Student: The target is an antitoxin VbhA domain-containing protein from Nocardia, possibly just one domain of it: MTEPLPISEEFPDLFDGVPEQEQEAVVQVLASHRLDGMTLTREIVAEAIGYATGELSEAEYDQRVADRAATERG

The starting antibody Fv, numbered sequentially along each chain, is: VH: EVQLVQSGAEVKKPGESLRISCKGSGYSFTYALFSWVRQMPGKGLEWMGRILLDDSETNYSPSFQGHVTLSADKSISTAYLQWSSLKASDTAIYYCARLDLVSIRPRQSWGQGTLVTVSS VL: DIQMTQSPSSLSASVGDRVTITCRASQSIEYFVNWYQQKPGKAPKLLIYATNFLQSGVPSRFSGRLSGTDFTLTISSLQPEDFATYYCQQIFSLPRTFGQGTKVEIK

Predicted complex (target, then binder):
């Protein structure tokens, strides 16, 4: 496996304007999940940022996660 | 909320086979990671291995490689831990844990544990 | 395999005490450490993910910190429900090694 870019460098436009604390939280948690085999897509990162910044409530975020999983199953 | 329910306690003899189960509920099992953890009587936690539900990719601790098999059936949201030939030293409590790889909230669910007793 | 050396192996403390438990990794593992609480007869419970991120529902008296290869779990003011055994686990590489545990007992 190649060495992955830091997530904030992999999707730099998504982190534009995100406060440093929220950016750090998203990057650390998703990097840990990627070590466990999570494939990071642009949608997944954008939703995580939305939750971390408060743009998405906990309930909205959980629903988006559930909807994505259902769609991926077809 | 994800709930993990493990199969019941087992009393076995050395050389016998055994499969124990860990059934999850809830949504989104395609991107779930199941881990198995052993706790021998009076001892600490030992990581045994993990399986990705999506493609059944498995990784084992060297201490358990060749002695146990991890598997899963994603149609019923269930992970399995299996021995082809139990040893007395397999007497322990076995926990499963699930990490959802689709959410950034730091959550992990654990089963209640399965006591396996192996004695002559 | 990466070794996680936990200290102390046990400690006695009173309600209200500040308690600190340390895990030292045998190599640099960045921030990839979890902390668990286990009470007798119960499954472990994740307290802290990736050094310092509290699991939902975990009281703010629990905190995590990294300095070099030393990871610490701190309980700022020990409560009766905090008497338990605590484990660190590295999540940097396979196998996902646990520390040997620290038992926190009532004084």

Tutor: Every structure and every effect on binding here is computed from a model of the interface, not measured.

Student: In the first round, does heavy S28D + T30V push the predicted affinity up or down?

Tutor: Neither direction, it seems, so the starting design remains the baseline. Both positions lie in CDR-H1 and originally just graze target Arg73. Asp28 now rests against that arginine and Val30 against target Glu72, but heavy Arg50 loses its salt bridge to target Asp36. An acid beside an arginine looks attractive, yet no salt bridge forms there.

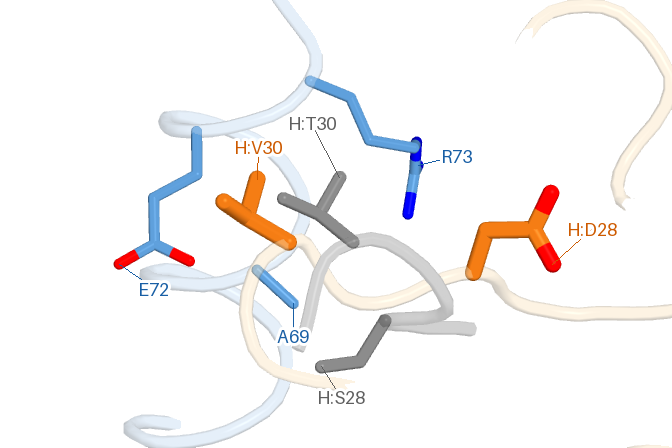
Heavy S28D + T30V near target Ala69, Glu72 and Arg73, with old side chains gray, new ones orange and target residues blue. Throughout, dashed lines are the polar contacts of just the one model drawn; some don't hold up in repeat predictions, and the text doesn't count them.

Student: Is predicted binding diminished in the light Y31F variant?

Tutor: No, it is about the same, and the baseline stays. Tyr31 in CDR-L1 lies against target Gln28. Phenylalanine keeps that contact and adds target Ala31, while light Glu30 ends up near the like-charged target Glu3. The hydroxyl appears dispensable.

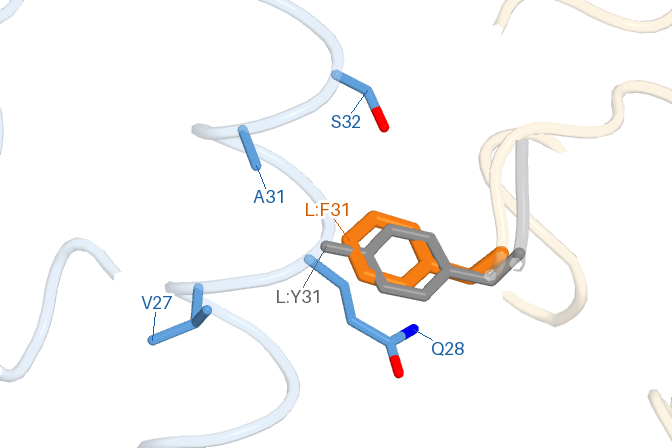
Light Y31F beside target Val27, Gln28, Ala31 and Ser32.

Student: Is heavy S103T with light Y31F + F92Y + L94F predicted to be enhancing, neutral or detrimental?

Tutor: Enhancing, and all four mutations enter the baseline. In CDR-H3, Thr103 keeps serine's backbone hydrogen bond to target His33 and adds packing on target Tyr61, plausibly through its extra methyl group. Light Phe31 again reaches target Ala31. In CDR-L3, Tyr92 skims target Leu35 as phenylalanine did, and Phe94 brushes target Leu35 and Asp36, where leucine had no lasting contact. The gain comes despite losing the heavy Arg50 salt bridge and bringing light Glu30 near target Glu3. Y31F alone was neutral, and the other mutations cannot be credited separately.

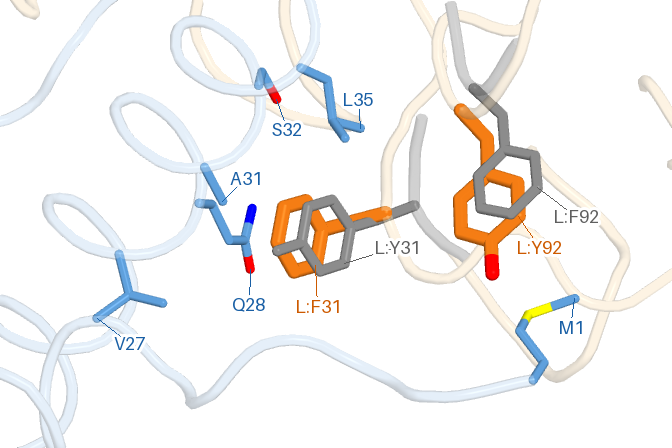
Light Y31F + F92Y with target Met1, Val27, Gln28, Ala31, Ser32 and Leu35.

Student: With light F32S + R96N, is predicted binding increased, decreased or unchanged?

Tutor: Greatly decreased, so both are dropped. In the baseline, Phe32 of CDR-L1 covers target Ala31, Ser32 and Leu35 along a helix. Arg96 of CDR-L3 forms a salt bridge with target Asp36 and hydrogen-bonds to the backbone of target Leu35. The variant cannot be placed reliably on the target. Small neutral side chains probably replace neither the ring's surface nor the arginine's reach and charge.

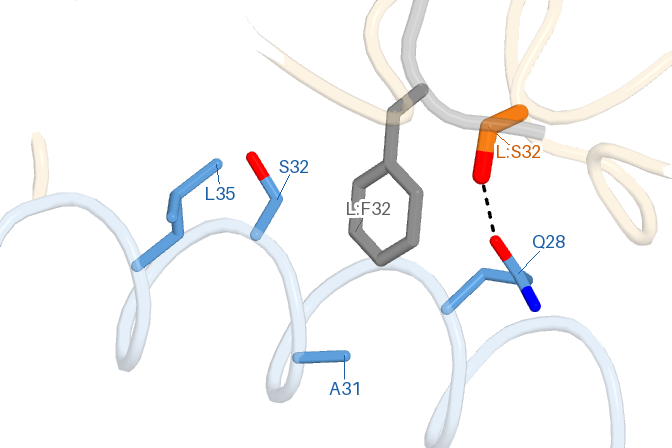
Light F32S with target Gln28, Ala31, Ser32 and Leu35.

Student: I'd welcome your opinion on which way light F32N + F53I moves the affinity.

Tutor: Down, by the prediction, and the baseline stands. Asn32 only grazes target Gln28 and Ser32. In CDR-L2, Phe53 lay on target Ala25, Gln28 and Val29, whereas isoleucine finds no stable contact. Light Tyr49 also loses its hydrogen bond to target His33, and light Phe31 leaves target Ala31, though heavy Thr103 gains target Val65. Removing both rings seems to loosen the light chain's hold on this helix.

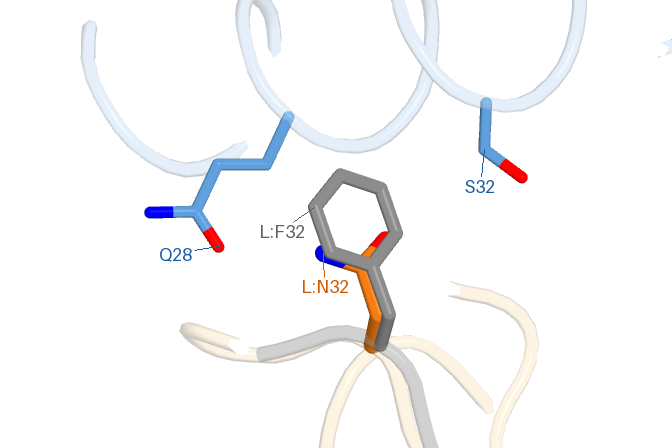
Light F32N near target Gln28 and Ser32, with the old binder laid onto the new pose.

Student: Does the model show diminished binding for heavy F29L + L52I with light F31Y + F94L?

Tutor: Yes, diminished, and none is kept. Heavy Phe29 in CDR-H1 rested on target Ala69, a contact leucine loses. Heavy Ile52 in CDR-H2 skims target Asp36 and Gly37 just as leucine did. The light mutations restore the starting residues, giving up target Ala31 and the faint touch on target Leu35 and Asp36. The heavy Arg50 salt bridge returns and light Glu30 moves clear of target Glu3, but that is not enough. Several small packing losses may add up.

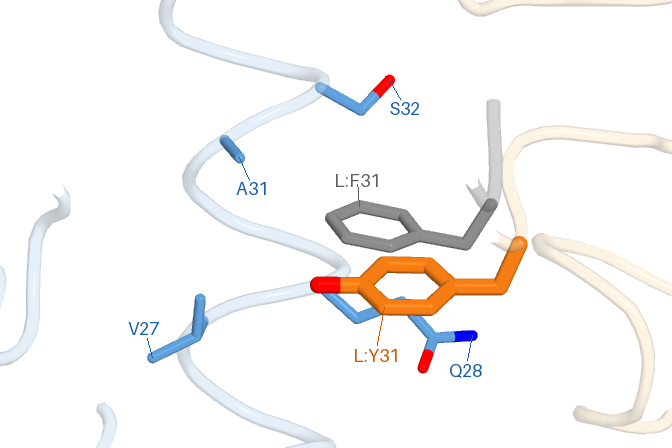
Light F31Y beside target Val27, Gln28, Ala31 and Ser32.

Student: How would you classify the modelled effect of heavy Y27R + S28T + L101F with light F31S?

Tutor: Detrimental, so the baseline holds. In heavy CDR-H1, Tyr27 hardly met target Ala66, and Arg27 puts a positive charge near target Arg73. Thr28 loses the backbone hydrogen bond that Ser28 makes to that arginine in the baseline. Heavy Phe101 in CDR-H3 covers target His33, Asp36 and Met38, as leucine did. Light Ser31 keeps target Gln28 but loses Ala31. Repulsion and lost contacts are plausible causes, though the mutations are not separated.

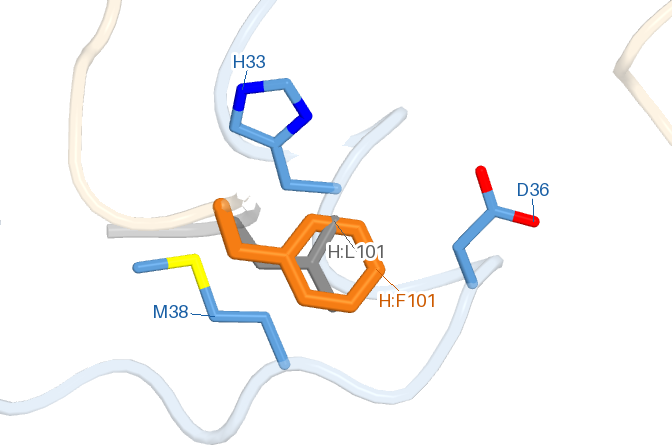
Heavy L101F against target His33, Asp36 and Met38.

Student: Is computed binding increased, decreased or unchanged by light I91L + R96M?

Tutor: Sharply decreased, with no trustworthy pose, and neither is kept. Ile91 in CDR-L3 only brushes target Ser32 and Leu35, so suspicion falls on Arg96. Methionine is long and flexible too, but it cannot pair with target Asp36 or donate a hydrogen bond to the target backbone.

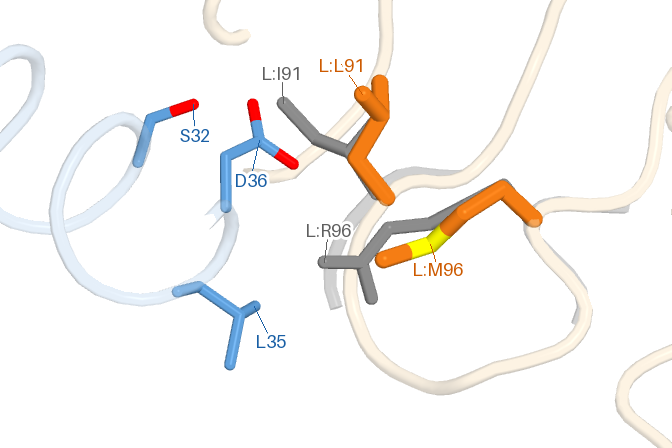
Light I91L + R96M with target Ser32, Leu35 and Asp36.

Student: Does heavy Y31G with light Y49F + I91V + F94L send the predicted affinity up or down?

Tutor: Down, and we keep the baseline. The model settles on no pose, so only the old contacts can guide us. Heavy Tyr31 in CDR-H1 just reaches target Thr39, and light Ile91 and Phe94 touch the target faintly. Light Tyr49, a framework residue, lies across target Val29, Ser32 and His33 and hydrogen-bonds to the histidine. Phenylalanine lacks the hydroxyl for that bond, which makes it a suspect, though any of the four could contribute.

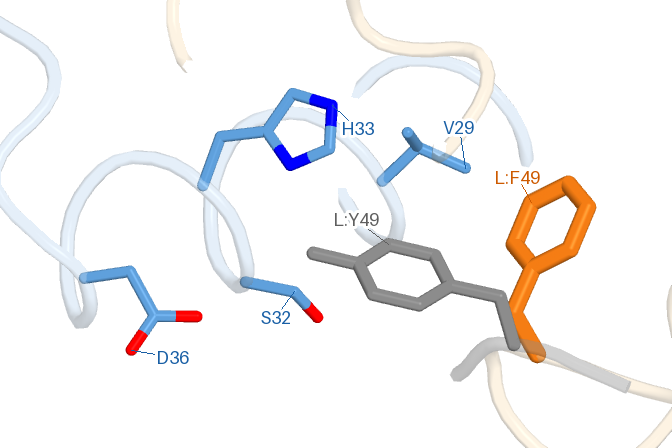
Light Y49F near target Val29, Ser32, His33 and Asp36, with the variant laid onto the earlier design's pose.

Student: Is binding expected to be diminished by heavy S28D alone?

Tutor: No, it is essentially undiminished, and the baseline stays. The backbone hydrogen bond from Ser28 to target Arg73 goes, and aspartate makes no lasting contact in its place. That bond probably contributes little, and the nearby opposite charge again brings no benefit.

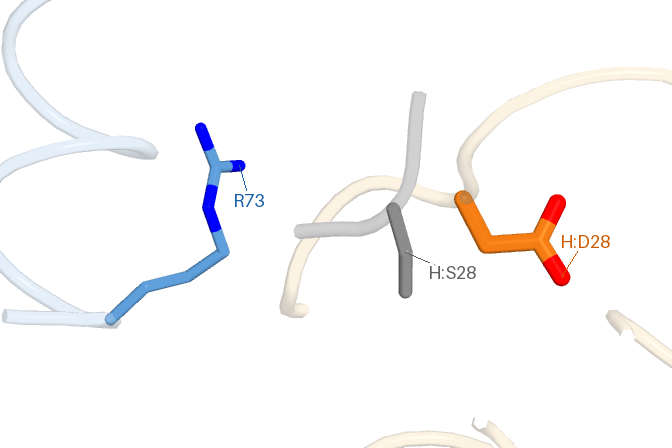
Heavy S28D near target Arg73.

Student: Would you call light Y92T + R96S enhancing, neutral or detrimental?

Tutor: Strongly detrimental in the prediction, and both are discarded. Again no dependable pose emerges. Tyr92 only skimmed target Leu35, while Arg96 bonded to that residue's backbone and to target Asp36. Asparagine, methionine and serine at light 96 have each accompanied a large loss. Each came with another mutation, but the common thread suggests that arginine is an anchor.

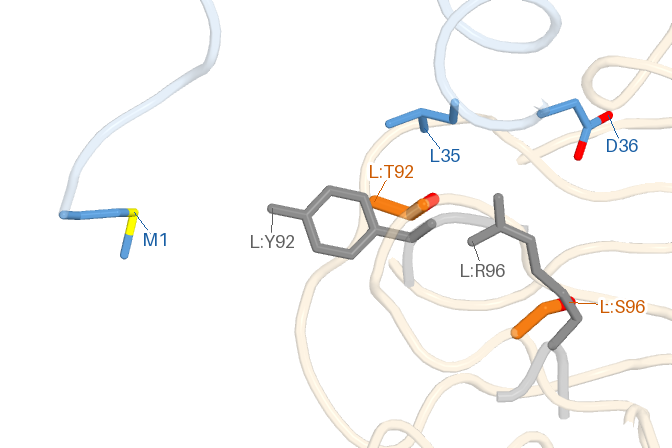
Light Y92T + R96S with target Met1, Leu35 and Asp36.

Student: And heavy V102G: is predicted binding increased, decreased or unchanged?

Tutor: Greatly increased, and Gly102 joins the baseline. Valine in CDR-H3 packed on target Val65. Glycine instead makes a backbone hydrogen bond to target Arg68. Heavy Thr103 takes over the Val65 contact, and heavy Arg105 gains packing on target Tyr61 and Asp62. This lone mutation earns the credit. Having no side chain and more backbone freedom probably lets the loop settle closer to that helix.

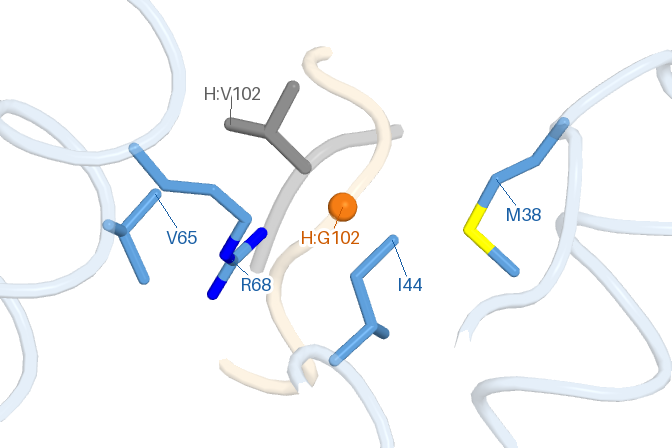
Heavy V102G among target Met38, Ile44, Val65 and Arg68.

Student: Which way does light F32S alone push the modelled affinity?

Tutor: Down, so Phe32 stays. Serine hydrogen-bonds to target Gln28 but gives up the ring's packing on target Ala31, Ser32 and Leu35. Elsewhere, heavy Arg50 trades its bond to the backbone of target Asp36 for a salt bridge, heavy Leu101 leaves target Met38, and light Phe31 leaves target Ala31. New polar contacts apparently cannot repay the lost packing. The drop is milder than when R96N accompanied this mutation, which fits a role for Arg96, although the baseline differs.

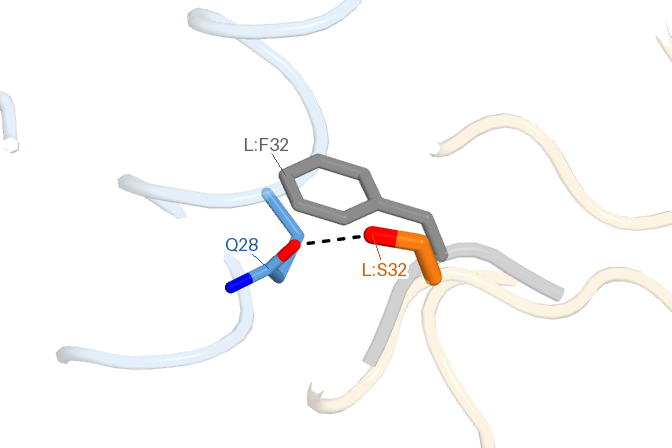
Light F32S near target Gln28, with the old binder laid onto the new pose.

Student: Is predicted binding diminished in heavy L99W + G102R?

Tutor: Yes, severely, and the baseline is retained. Leu99 in CDR-H3 brushed target His33 and Asp36, while tryptophan holds no steady contact. Arg102 packs on target Val65, as valine once did, and loses the backbone bond to target Arg68. Heavy Leu101 gains target Asp36 but loses Met38, and both the heavy Arg107 salt bridge to target Asp62 and the light Tyr49 bond to target His33 disappear. This fits position 102 having little room, though tryptophan may share the blame.

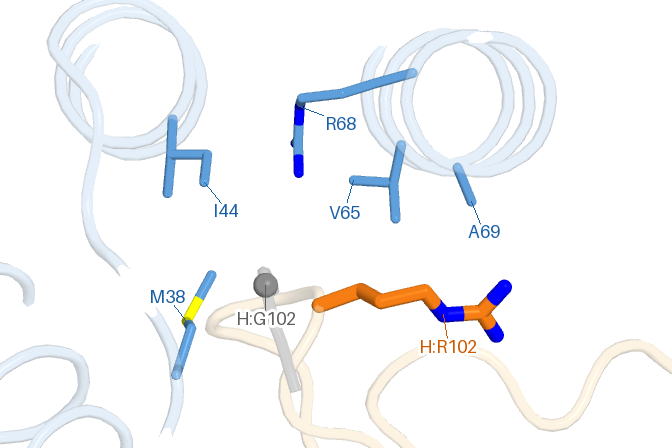
Heavy G102R among target Met38, Ile44, Val65, Arg68 and Ala69.

Student: How do the predictions classify heavy T30Y?

Tutor: Neutral, so it is not carried forward. Thr30 has no persistent contact in this baseline, whereas tyrosine lies on target Ala69 and Arg73. Heavy Leu101 also picks up target Asp36, and light Ala50 picks up target Gln28. As with valine here earlier, extra contact at this helix end seems to buy little.

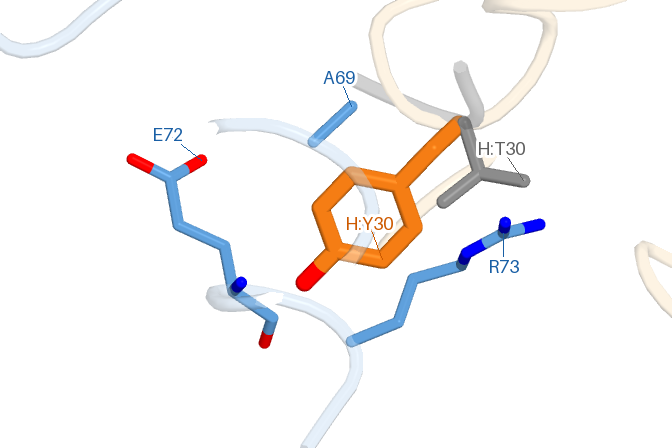
Heavy T30Y near target Ala69, Glu72 and Arg73.

Student: Is binding predicted to increase, decrease or stay unchanged with heavy F29N + R107S?

Tutor: To increase, and both enter the baseline. Asn29 gives up phenylalanine's packing on target Ala69 and only grazes target Arg73. Ser107 in CDR-H3 loses arginine's salt bridge to target Asp62, and heavy Thr103 leaves target Tyr61. Heavy Leu101 gains target Asp36 and light Ala50 gains target Gln28, but those gains also appeared with the neutral T30Y. The contacts do not explain this improvement, and neither mutation can be credited alone.

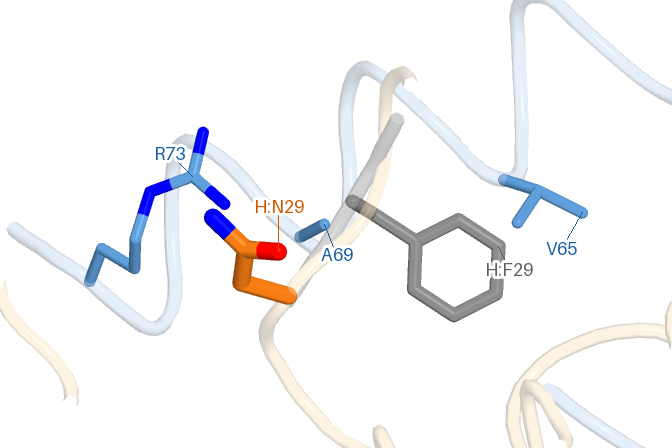
Heavy F29N near target Val65, Ala69 and Arg73.

Student: Which design comes out best overall?

Tutor: This latest baseline, with heavy F29N + V102G + S103T + R107S and light Y31F + F92Y + L94F. It is predicted to bind far better than the start, with a confidently modelled interface: VH: EVQLVQSGAEVKKPGESLRISCKGSGYSNTYALFSWVRQMPGKGLEWMGRILLDDSETNYSPSFQGHVTLSADKSISTAYLQWSSLKASDTAIYYCARLDLGTIRPSQSWGQGTLVTVSS VL: DIQMTQSPSSLSASVGDRVTITCRASQSIEFFVNWYQQKPGKAPKLLIYATNFLQSGVPSRFSGRLSGTDFTLTISSLQPEDFATYYCQQIYSFPRTFGQGTKVEIK

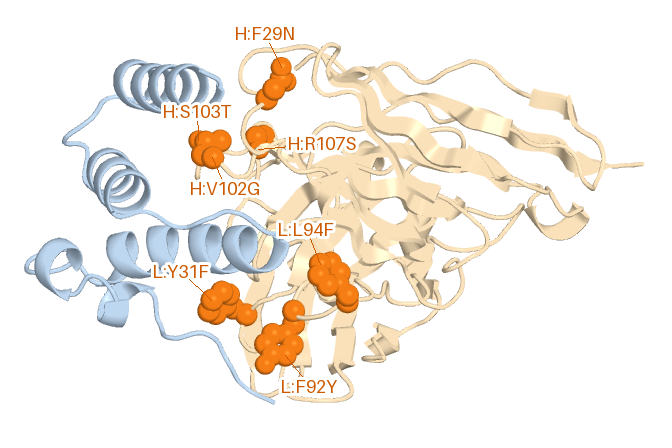
The final complex, with the target pale blue, the binder pale orange and side chains that differ from the start as orange spheres.

Student: So what does this target want from a binder?

Tutor: The predictions favor aromatic cover along the target helix from Gln28 to Asp36, with an arginine at its end. That means light Phe32 on target Ala31, Ser32 and Leu35, and light Arg96 paired with target Asp36. Light Tyr49 and Phe53 probably help, while light 31 accepts tyrosine or phenylalanine.

In heavy CDR-H3, they favor glycine at 102, its backbone bonded to target Arg68. The best design also has Leu101 on target His33, Asp36 and Met38, and Thr103 on target His33 and Val65. Heavy Ile104 fills a largely hydrophobic patch of target Val29, Leu30, Ala48, Tyr51 and Tyr61, and heavy Arg105 pairs with target Glu58 and Asp62, though neither position was varied.

The predictions argue against bulk at heavy 102, small polar residues at light 32, neutral replacements for light Arg96 and, more tentatively, positive charge near target Arg73. Extra contacts from heavy 28 and 30 bring no clear predicted gain.